Researcher: How does a small protein hold on to a surface that needs both backbone hydrogen bonds and nonpolar cover? This site on bacterial 3-dehydroquinate dehydratase has an exposed strand edge, flanked by helices and loops that mix oily and polar groups. The binder is an 84-residue minibinder.

Target sequence: MKFQQTVLVLNGPNLNKLGTREPDVYGNSTLAEINAELASMGEKNKVHVECFQSNHEGEIIDKIHSYSDNADLIGVIINAGALTHTSIAIKDALLIFKEVPIIEVHLSNIYKREKERHFSYISNLATAVICGLNFHGYIYALQYLIQVENGFKES

Starting binder: GLKLSQKDVKKLVKIYEEEGEGNQIPRDNKEKYQPTDEDVEKAFSSDKKLYKKHPELFEKVGITKEMIENKDNVVFVKKDKKLN

The predicted pose of the binder on its target:
Amino acid sequence: MKFQQTVLVLNGPNLNKLGTREPDVYGNSTLAEINAELASMGEKNKVHVECFQSNHEGEIIDKIHSYSDNADLIGVIINAGALTHTSIAIKDALLIFKEVPIIEVHLSNIYKREKERHFSYISNLATAVICGLNFHGYIYALQYLIQVENGFKES
Amino acid sequence: GLKLSQKDVKKLVKIYEEEGEGNQIPRDNKEKYQPTDEDVEKAFSSDKKLYKKHPELFEKVGITKEMIENKDNVVFVKKDKKLN
């Protein structure tokens, strides 16, 4: 099914192992389950949700670039994993999205973790930062983008 | 599974927008928009206040009393200073 509006969901390193590693920290939901729910919610709202995960910084950057000048893109949801705290390169790539809101998501509360995880290159660009809601954080982010794009006019 | 009511999530978004002043941080220029320790503590306090006002909704969307008490989650939303 093809729609005129698109949300891009980016997941960085190690998120392909979600649901099997450290379930006390990240919950039991797999990335595939999260992506399927996001796609279903998008479909109900006439939004195409494209989900992309890579352990490789350059592949994430290339995916971001593939949306350059894409008039259908209405928002970006990004959980960059550890690259959140280290990648100026991903931050620079995201700057191409001048009028597209970016929602930063973390499965756990990074502010309860090591001090090094409190800083985020993504937060400088993000319209919102959502931590510690496990898979629900992605759902909240998508609903926020849908409401912002449609305004809060009607429902 | 992961079956959240879209109506409930829509209400949660609205609550954070309308009642979550402590969850909001001023929008800076591109390079200076990091939450501070003070911003984080304000957001924790605000989440606790919002939960107390809307406990049934928060529980329905997966934000439990235990999570709030343990500071397991935080939400930040950025707003322009021009809006009143």

Modeller: The structures and all effects on binding come from a structure prediction model's assessment of the interface, not from measurement. Each mutant carries one edit to the reference, the best binder so far, and is compared with it.

Researcher: What does Q6L do in the binder's first helix?

Modeller: It is predicted to weaken binding. Glutamine hydrogen bonds to the target's N45 and Q143, whereas leucine rests against target M41. The nonpolar contact apparently cannot repay the lost polar ones, so Q6 stays.

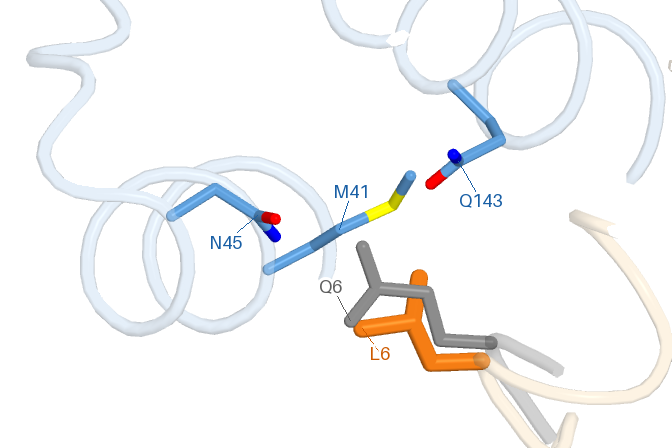
Q6L beside target M41, N45 and Q143, with the old side chain gray, the new one orange and target residues blue. Here and below, any dashes link polar atoms that lie close in one sampled model; the discussion ignores those that don't recur across predictions.

Researcher: And Q34N, in a binder loop?

Modeller: Predicted binding is essentially unchanged. The shorter amide still touches target F119 and bonds to the backbone of S120, but gives up the hydrogen bond to N124. Binder Y33 gains contact with target F119, which may compensate. The reference keeps Q34.

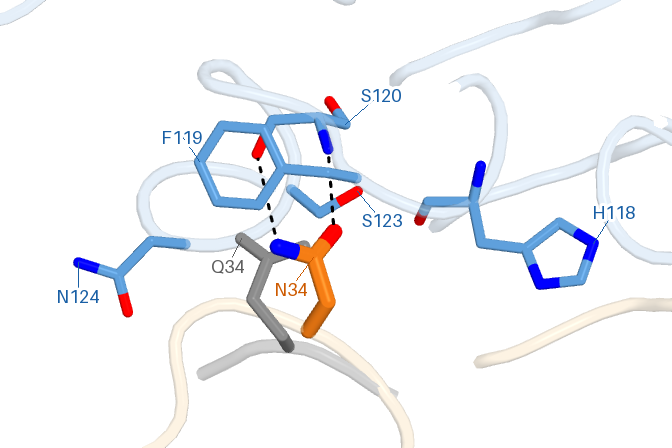
Q34N with target F119, S120 and N124.

Researcher: What about F76W, on the binder's second strand?

Modeller: That is a large predicted loss. Phenylalanine lies against target Y111 and V129 while its backbone pairs with V129. With tryptophan, the model finds no placement it can trust, so the new contacts are unknown. The bigger ring may not fit beside the paired strands, and F76 stays.

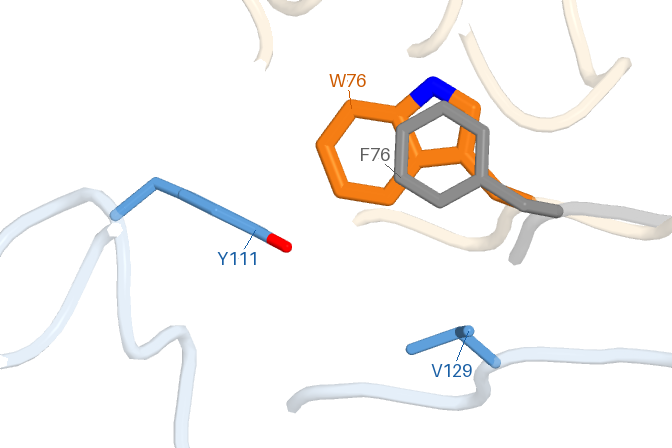
F76W with target Y111 and V129.

Researcher: How does N73V fare, in the loop leading into that strand?

Modeller: The modelled interaction gets much stronger, and this mutant becomes the reference. Asparagine touches target G132 and L133, while valine touches just L133, and binder L2 loses contact with target F135. The benefit probably comes from matching chemistry: valine can cover a leucine without the cost of stripping water from an amide.

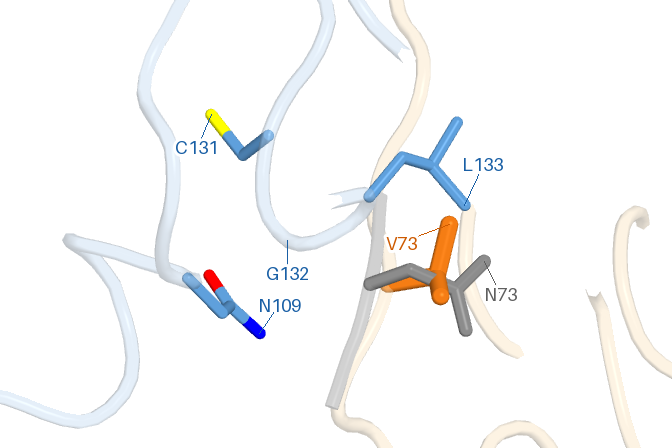
N73V near target G132 and L133.

Researcher: What happens with I63Y, in another binder loop?

Modeller: This mutant is far less likely to bind, by the model. In the reference, isoleucine spans target L133 and Y140, but tyrosine keeps only L133. The backbone bond from binder Y33 to target N124 also goes. A compact aliphatic group seems to suit this space better than a long ring with a polar tip, so I63 remains.

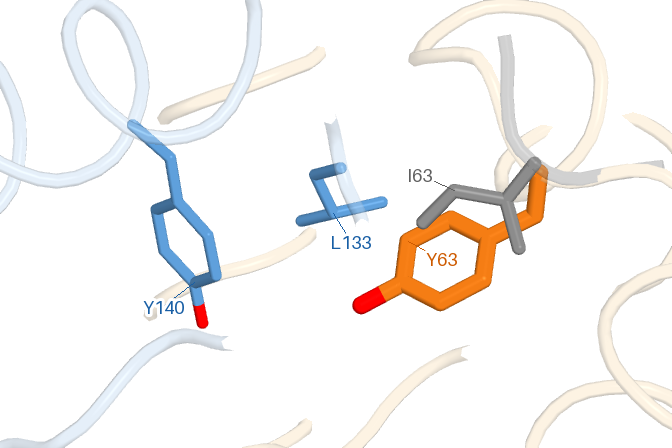
I63Y with target L133 and Y140.

Researcher: And K78F, back on the second strand?

Modeller: Predicted binding is improved, and the edit is carried forward. Lysine's hydrogen bond to the backbone of target S123 is lost, but the backbone pairing with T127 survives, and the ring lies along target A126, T127, A128 and V129. Binder K30 also settles against target N124 and L125. Covering the strand edge plausibly outweighs the lost bond.

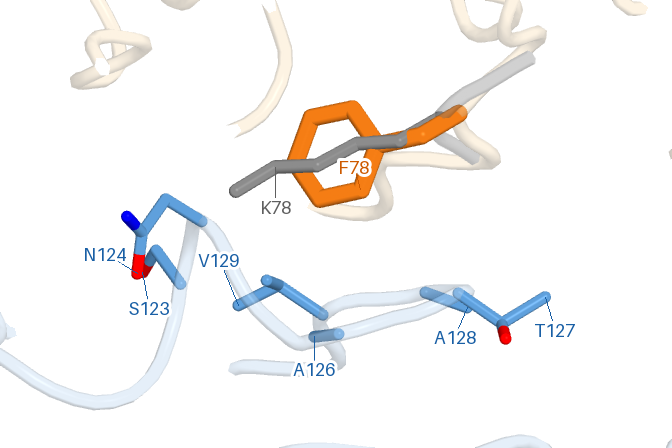
K78F with target S123 and A126 through V129.

Researcher: What does the loop edit E31M do?

Modeller: It makes no real difference to predicted binding. Glutamate bonds through its backbone to target N124, whereas methionine reaches target L95 and L125. Nearby, binder K30 and Y33 gain backbone bonds to N124 as other loop contacts lapse. These exchanges may cancel out, and E31 stays.

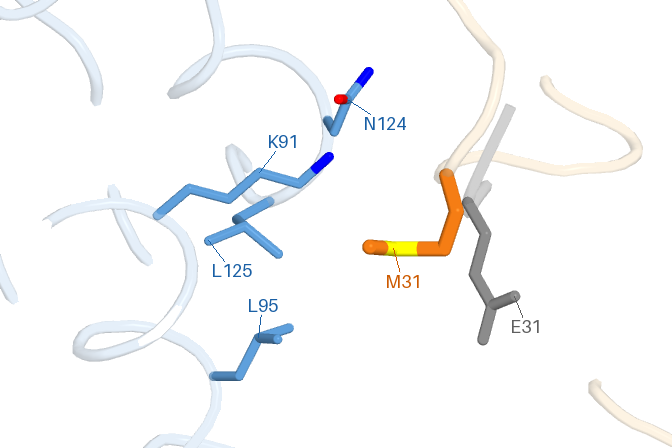
E31M near target L95, N124 and L125.

Researcher: How about R27Q, on the binder's first strand?

Modeller: The modelled interaction gets weaker. Arginine hydrogen bonds to the backbone of target S123 and A126, while glutamine finds no lasting partner. Binder K30 and E31 lose their contacts around target N124 too. Arginine's reach and its several hydrogen bond donors probably anchor this stretch, so it is retained.

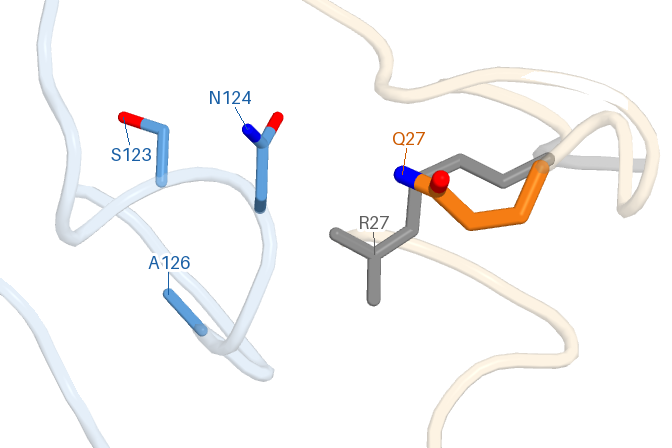
R27Q with target S123, N124 and A126.

Researcher: What follows from F44Y, in the binder's second helix?

Modeller: A predicted gain, so Y44 joins V73 and F78 in the reference. Phenylalanine only grazes target N109, whereas tyrosine hydrogen bonds to it. The added hydroxyl seems to bridge a small gap while preserving the ring. Elsewhere, binder V13 picks up contact with target F152.

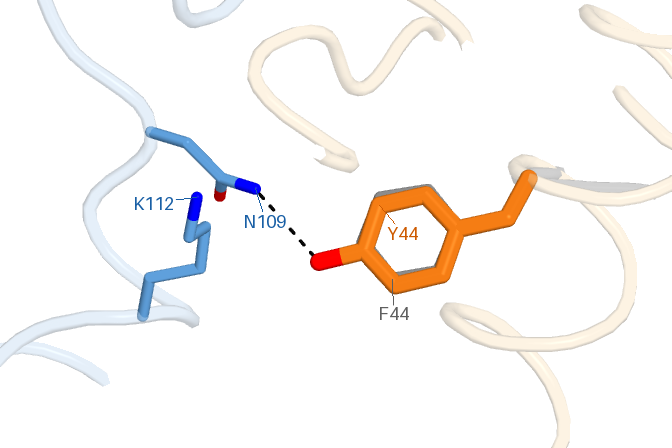
F44Y beside target N109 and K112.

Researcher: And E17F, in the first helix?

Modeller: The mutant is about as likely to bind as the reference, by the model. Either side chain leans on target F152, and binder L2 regains target F135. Pairing two aromatic rings here brings no evident advantage, and the edit is left out.

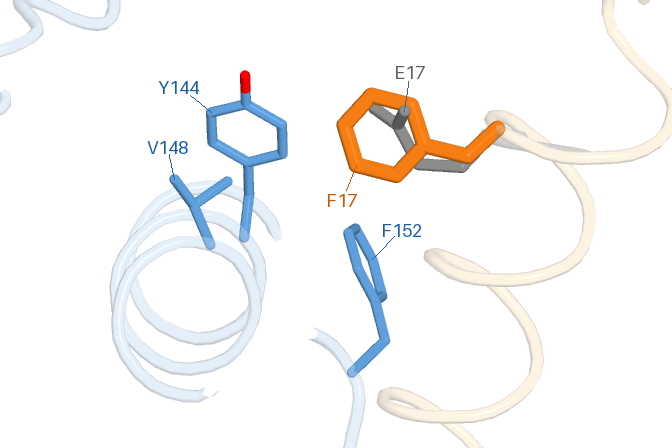
E17F with target Y144, V148 and F152.

Researcher: What about V61I, in the binder's third helix?

Modeller: Predicted binding is reduced. Valine both nestles against target Y140 and bonds to it through its backbone. Isoleucine does neither, bonding instead to target H136. Binder L4 and V9 also lose contact with Y140, while binder V13 and Y16 gain it. One extra carbon appears to rearrange the cluster around that ring, so V61 is kept.

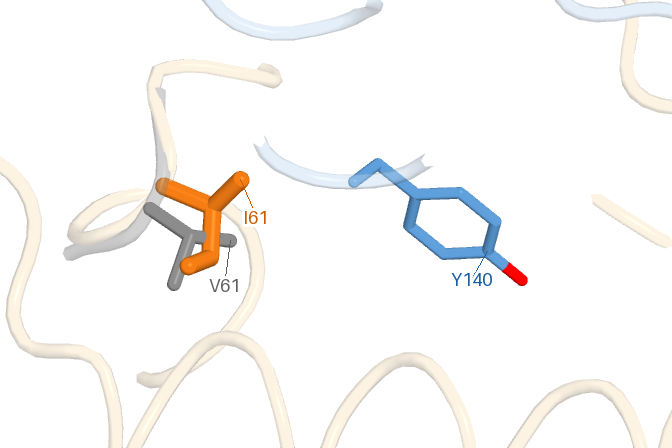
V61I beside target Y140.

Researcher: How does L12N fare, in the first helix?

Modeller: It is predicted to weaken binding. Leucine gives target Y140 a nonpolar neighbour. Asparagine still touches that residue and even hydrogen bonds to it, but binder L4's contact and V61's backbone bond with Y140 disappear. The amide may compete with the existing bond while covering the ring less well. L12 stays.

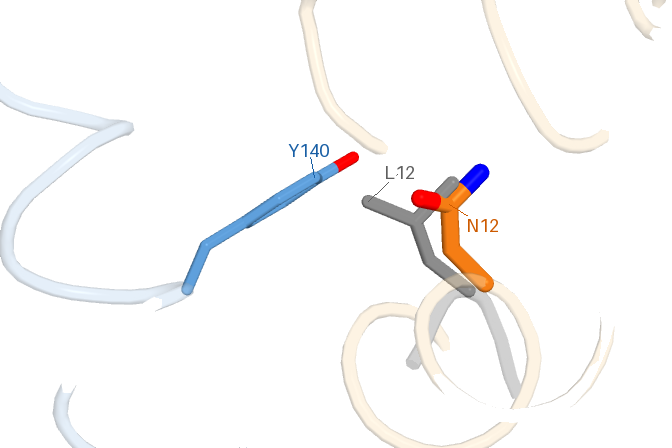
L12N beside target Y140.

Researcher: What does P35I do, in the loop before the second helix?

Modeller: The modelled interaction holds about level. Both residues sit against target Y111, which suggests that proline's ring is not essential for that contact. Binder K30's contacts and Q34's bond to target S120 drop away without a clear penalty. The reference retains P35.

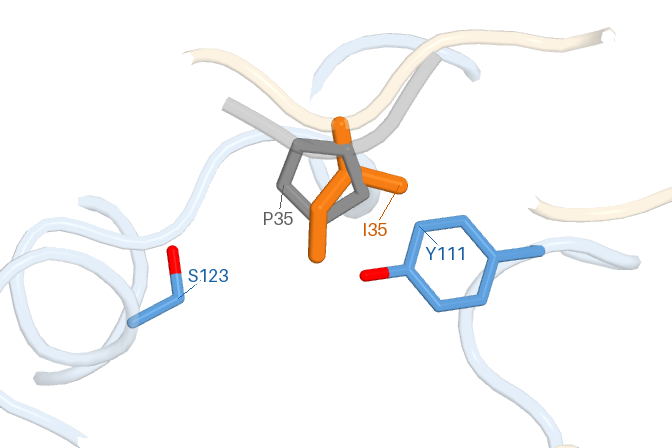
P35I with target Y111 and S123.

Researcher: And F78N, on the second strand?

Modeller: That is a predicted loss. Asparagine preserves the backbone pairing with target T127 but lacks the ring's spread from A126 to V129, and binder K30 and E31 let go of target N124. Strand pairing alone seems not to replace that cover, so F78 remains.

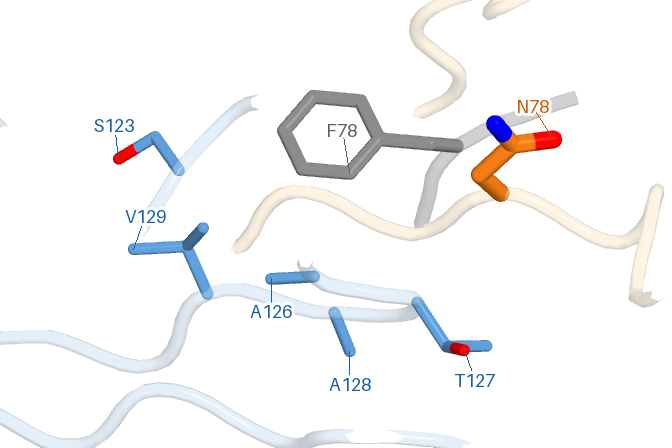
F78N with target A126, T127, A128 and V129.

Researcher: What happens with K10L, in the first helix?

Modeller: Predicted binding stays much the same. Lysine touches target Q147, and leucine touches both Q143 and Q147, while binder I63 slips off target Y140. These polar neighbours may offer little reward for an oilier side chain. K10 is kept.

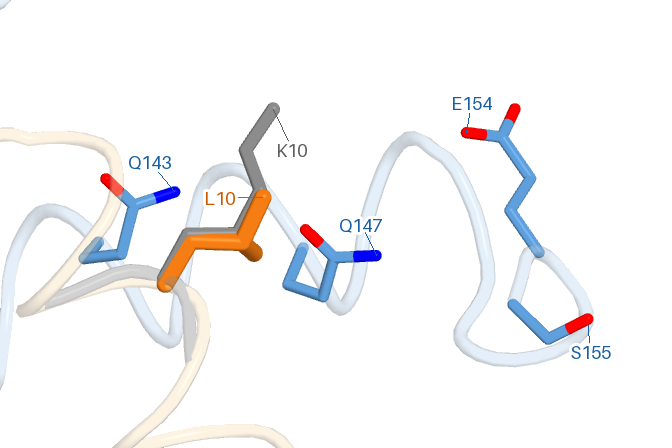
K10L near target Q143 and Q147.

Researcher: How about F78T?

Modeller: The modelled interaction gets weaker. Threonine generally suits strands, and it keeps both the backbone bond and contact with target T127. It misses target A126, A128 and V129, however, and binder K30 loses its contacts. As with asparagine, the likely shortfall is nonpolar area, and the reference keeps phenylalanine.

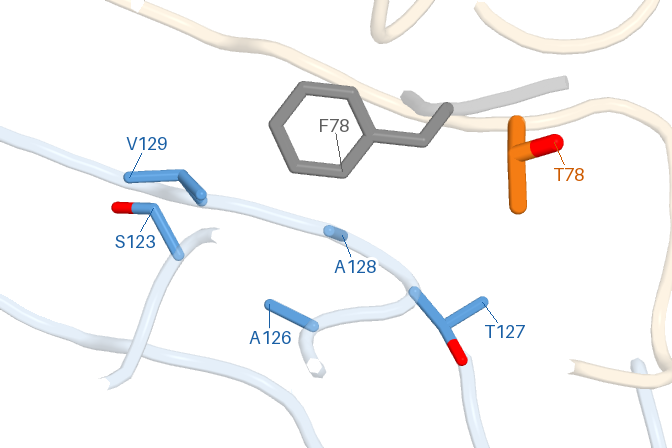
F78T with target S123 and A126 through V129.

Researcher: And the loop edit E31L?

Modeller: Predicted binding is about unchanged, so E31 stays. Its backbone bond to target N124 goes, as do binder K30's contacts, and leucine makes no consistent contact of its own. Together with E31M, this suggests that the side chain here matters little.

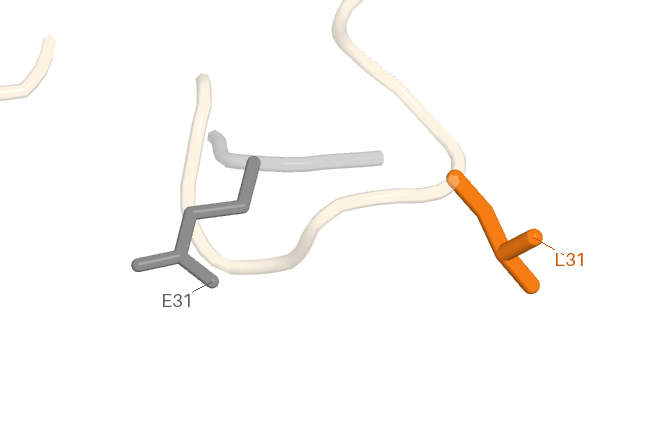
E31L with the old binder laid onto the new pose and no target residue close enough to draw.

Researcher: Which design comes out best overall?

Modeller: The one carrying N73V, K78F and F44Y. It is much more likely to bind than the start, by the model, and its interface is predicted with confidence.

Its sequence: GLKLSQKDVKKLVKIYEEEGEGNQIPRDNKEKYQPTDEDVEKAYSSDKKLYKKHPELFEKVGITKEMIENKDVVVFVFKDKKLN

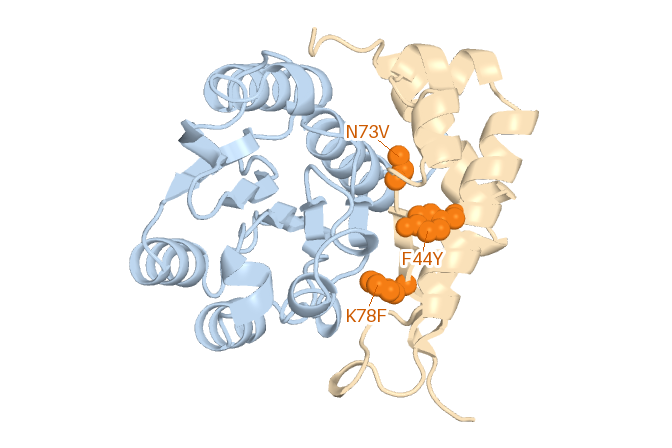
The whole final complex, with the target pale blue, the binder pale orange and side chains that differ from the start as orange spheres.

Researcher: So what does this target want from a binder?

Modeller: The predictions favor a binder strand whose V74, F76 and F78 pair with the backbone of target C131, V129 and T127, with nonpolar side chains covering the adjoining surface. Binder position 78 prefers phenylalanine to lysine, asparagine or threonine, while 76 prefers it to the larger tryptophan. Compact aliphatic residues suit the nearby patches: binder V73 and I63 at target L133, and binder L12 and V61 at target Y140.

Polar groups are favored where they reach a partner without disturbing others, as binder R27 does with the backbone of target S123 and A126, and binder Y44 with target N109. In the starting design, glutamine also beats leucine at binder position 6. Binder positions 10, 17, 31, 34 and 35 tolerate the replacements tried. The predictions argue against extra bulk at binder positions 61, 63 and 76, against shortening R27, and against asparagine at 12, 73 or 78, where nonpolar cover appears to be worth more.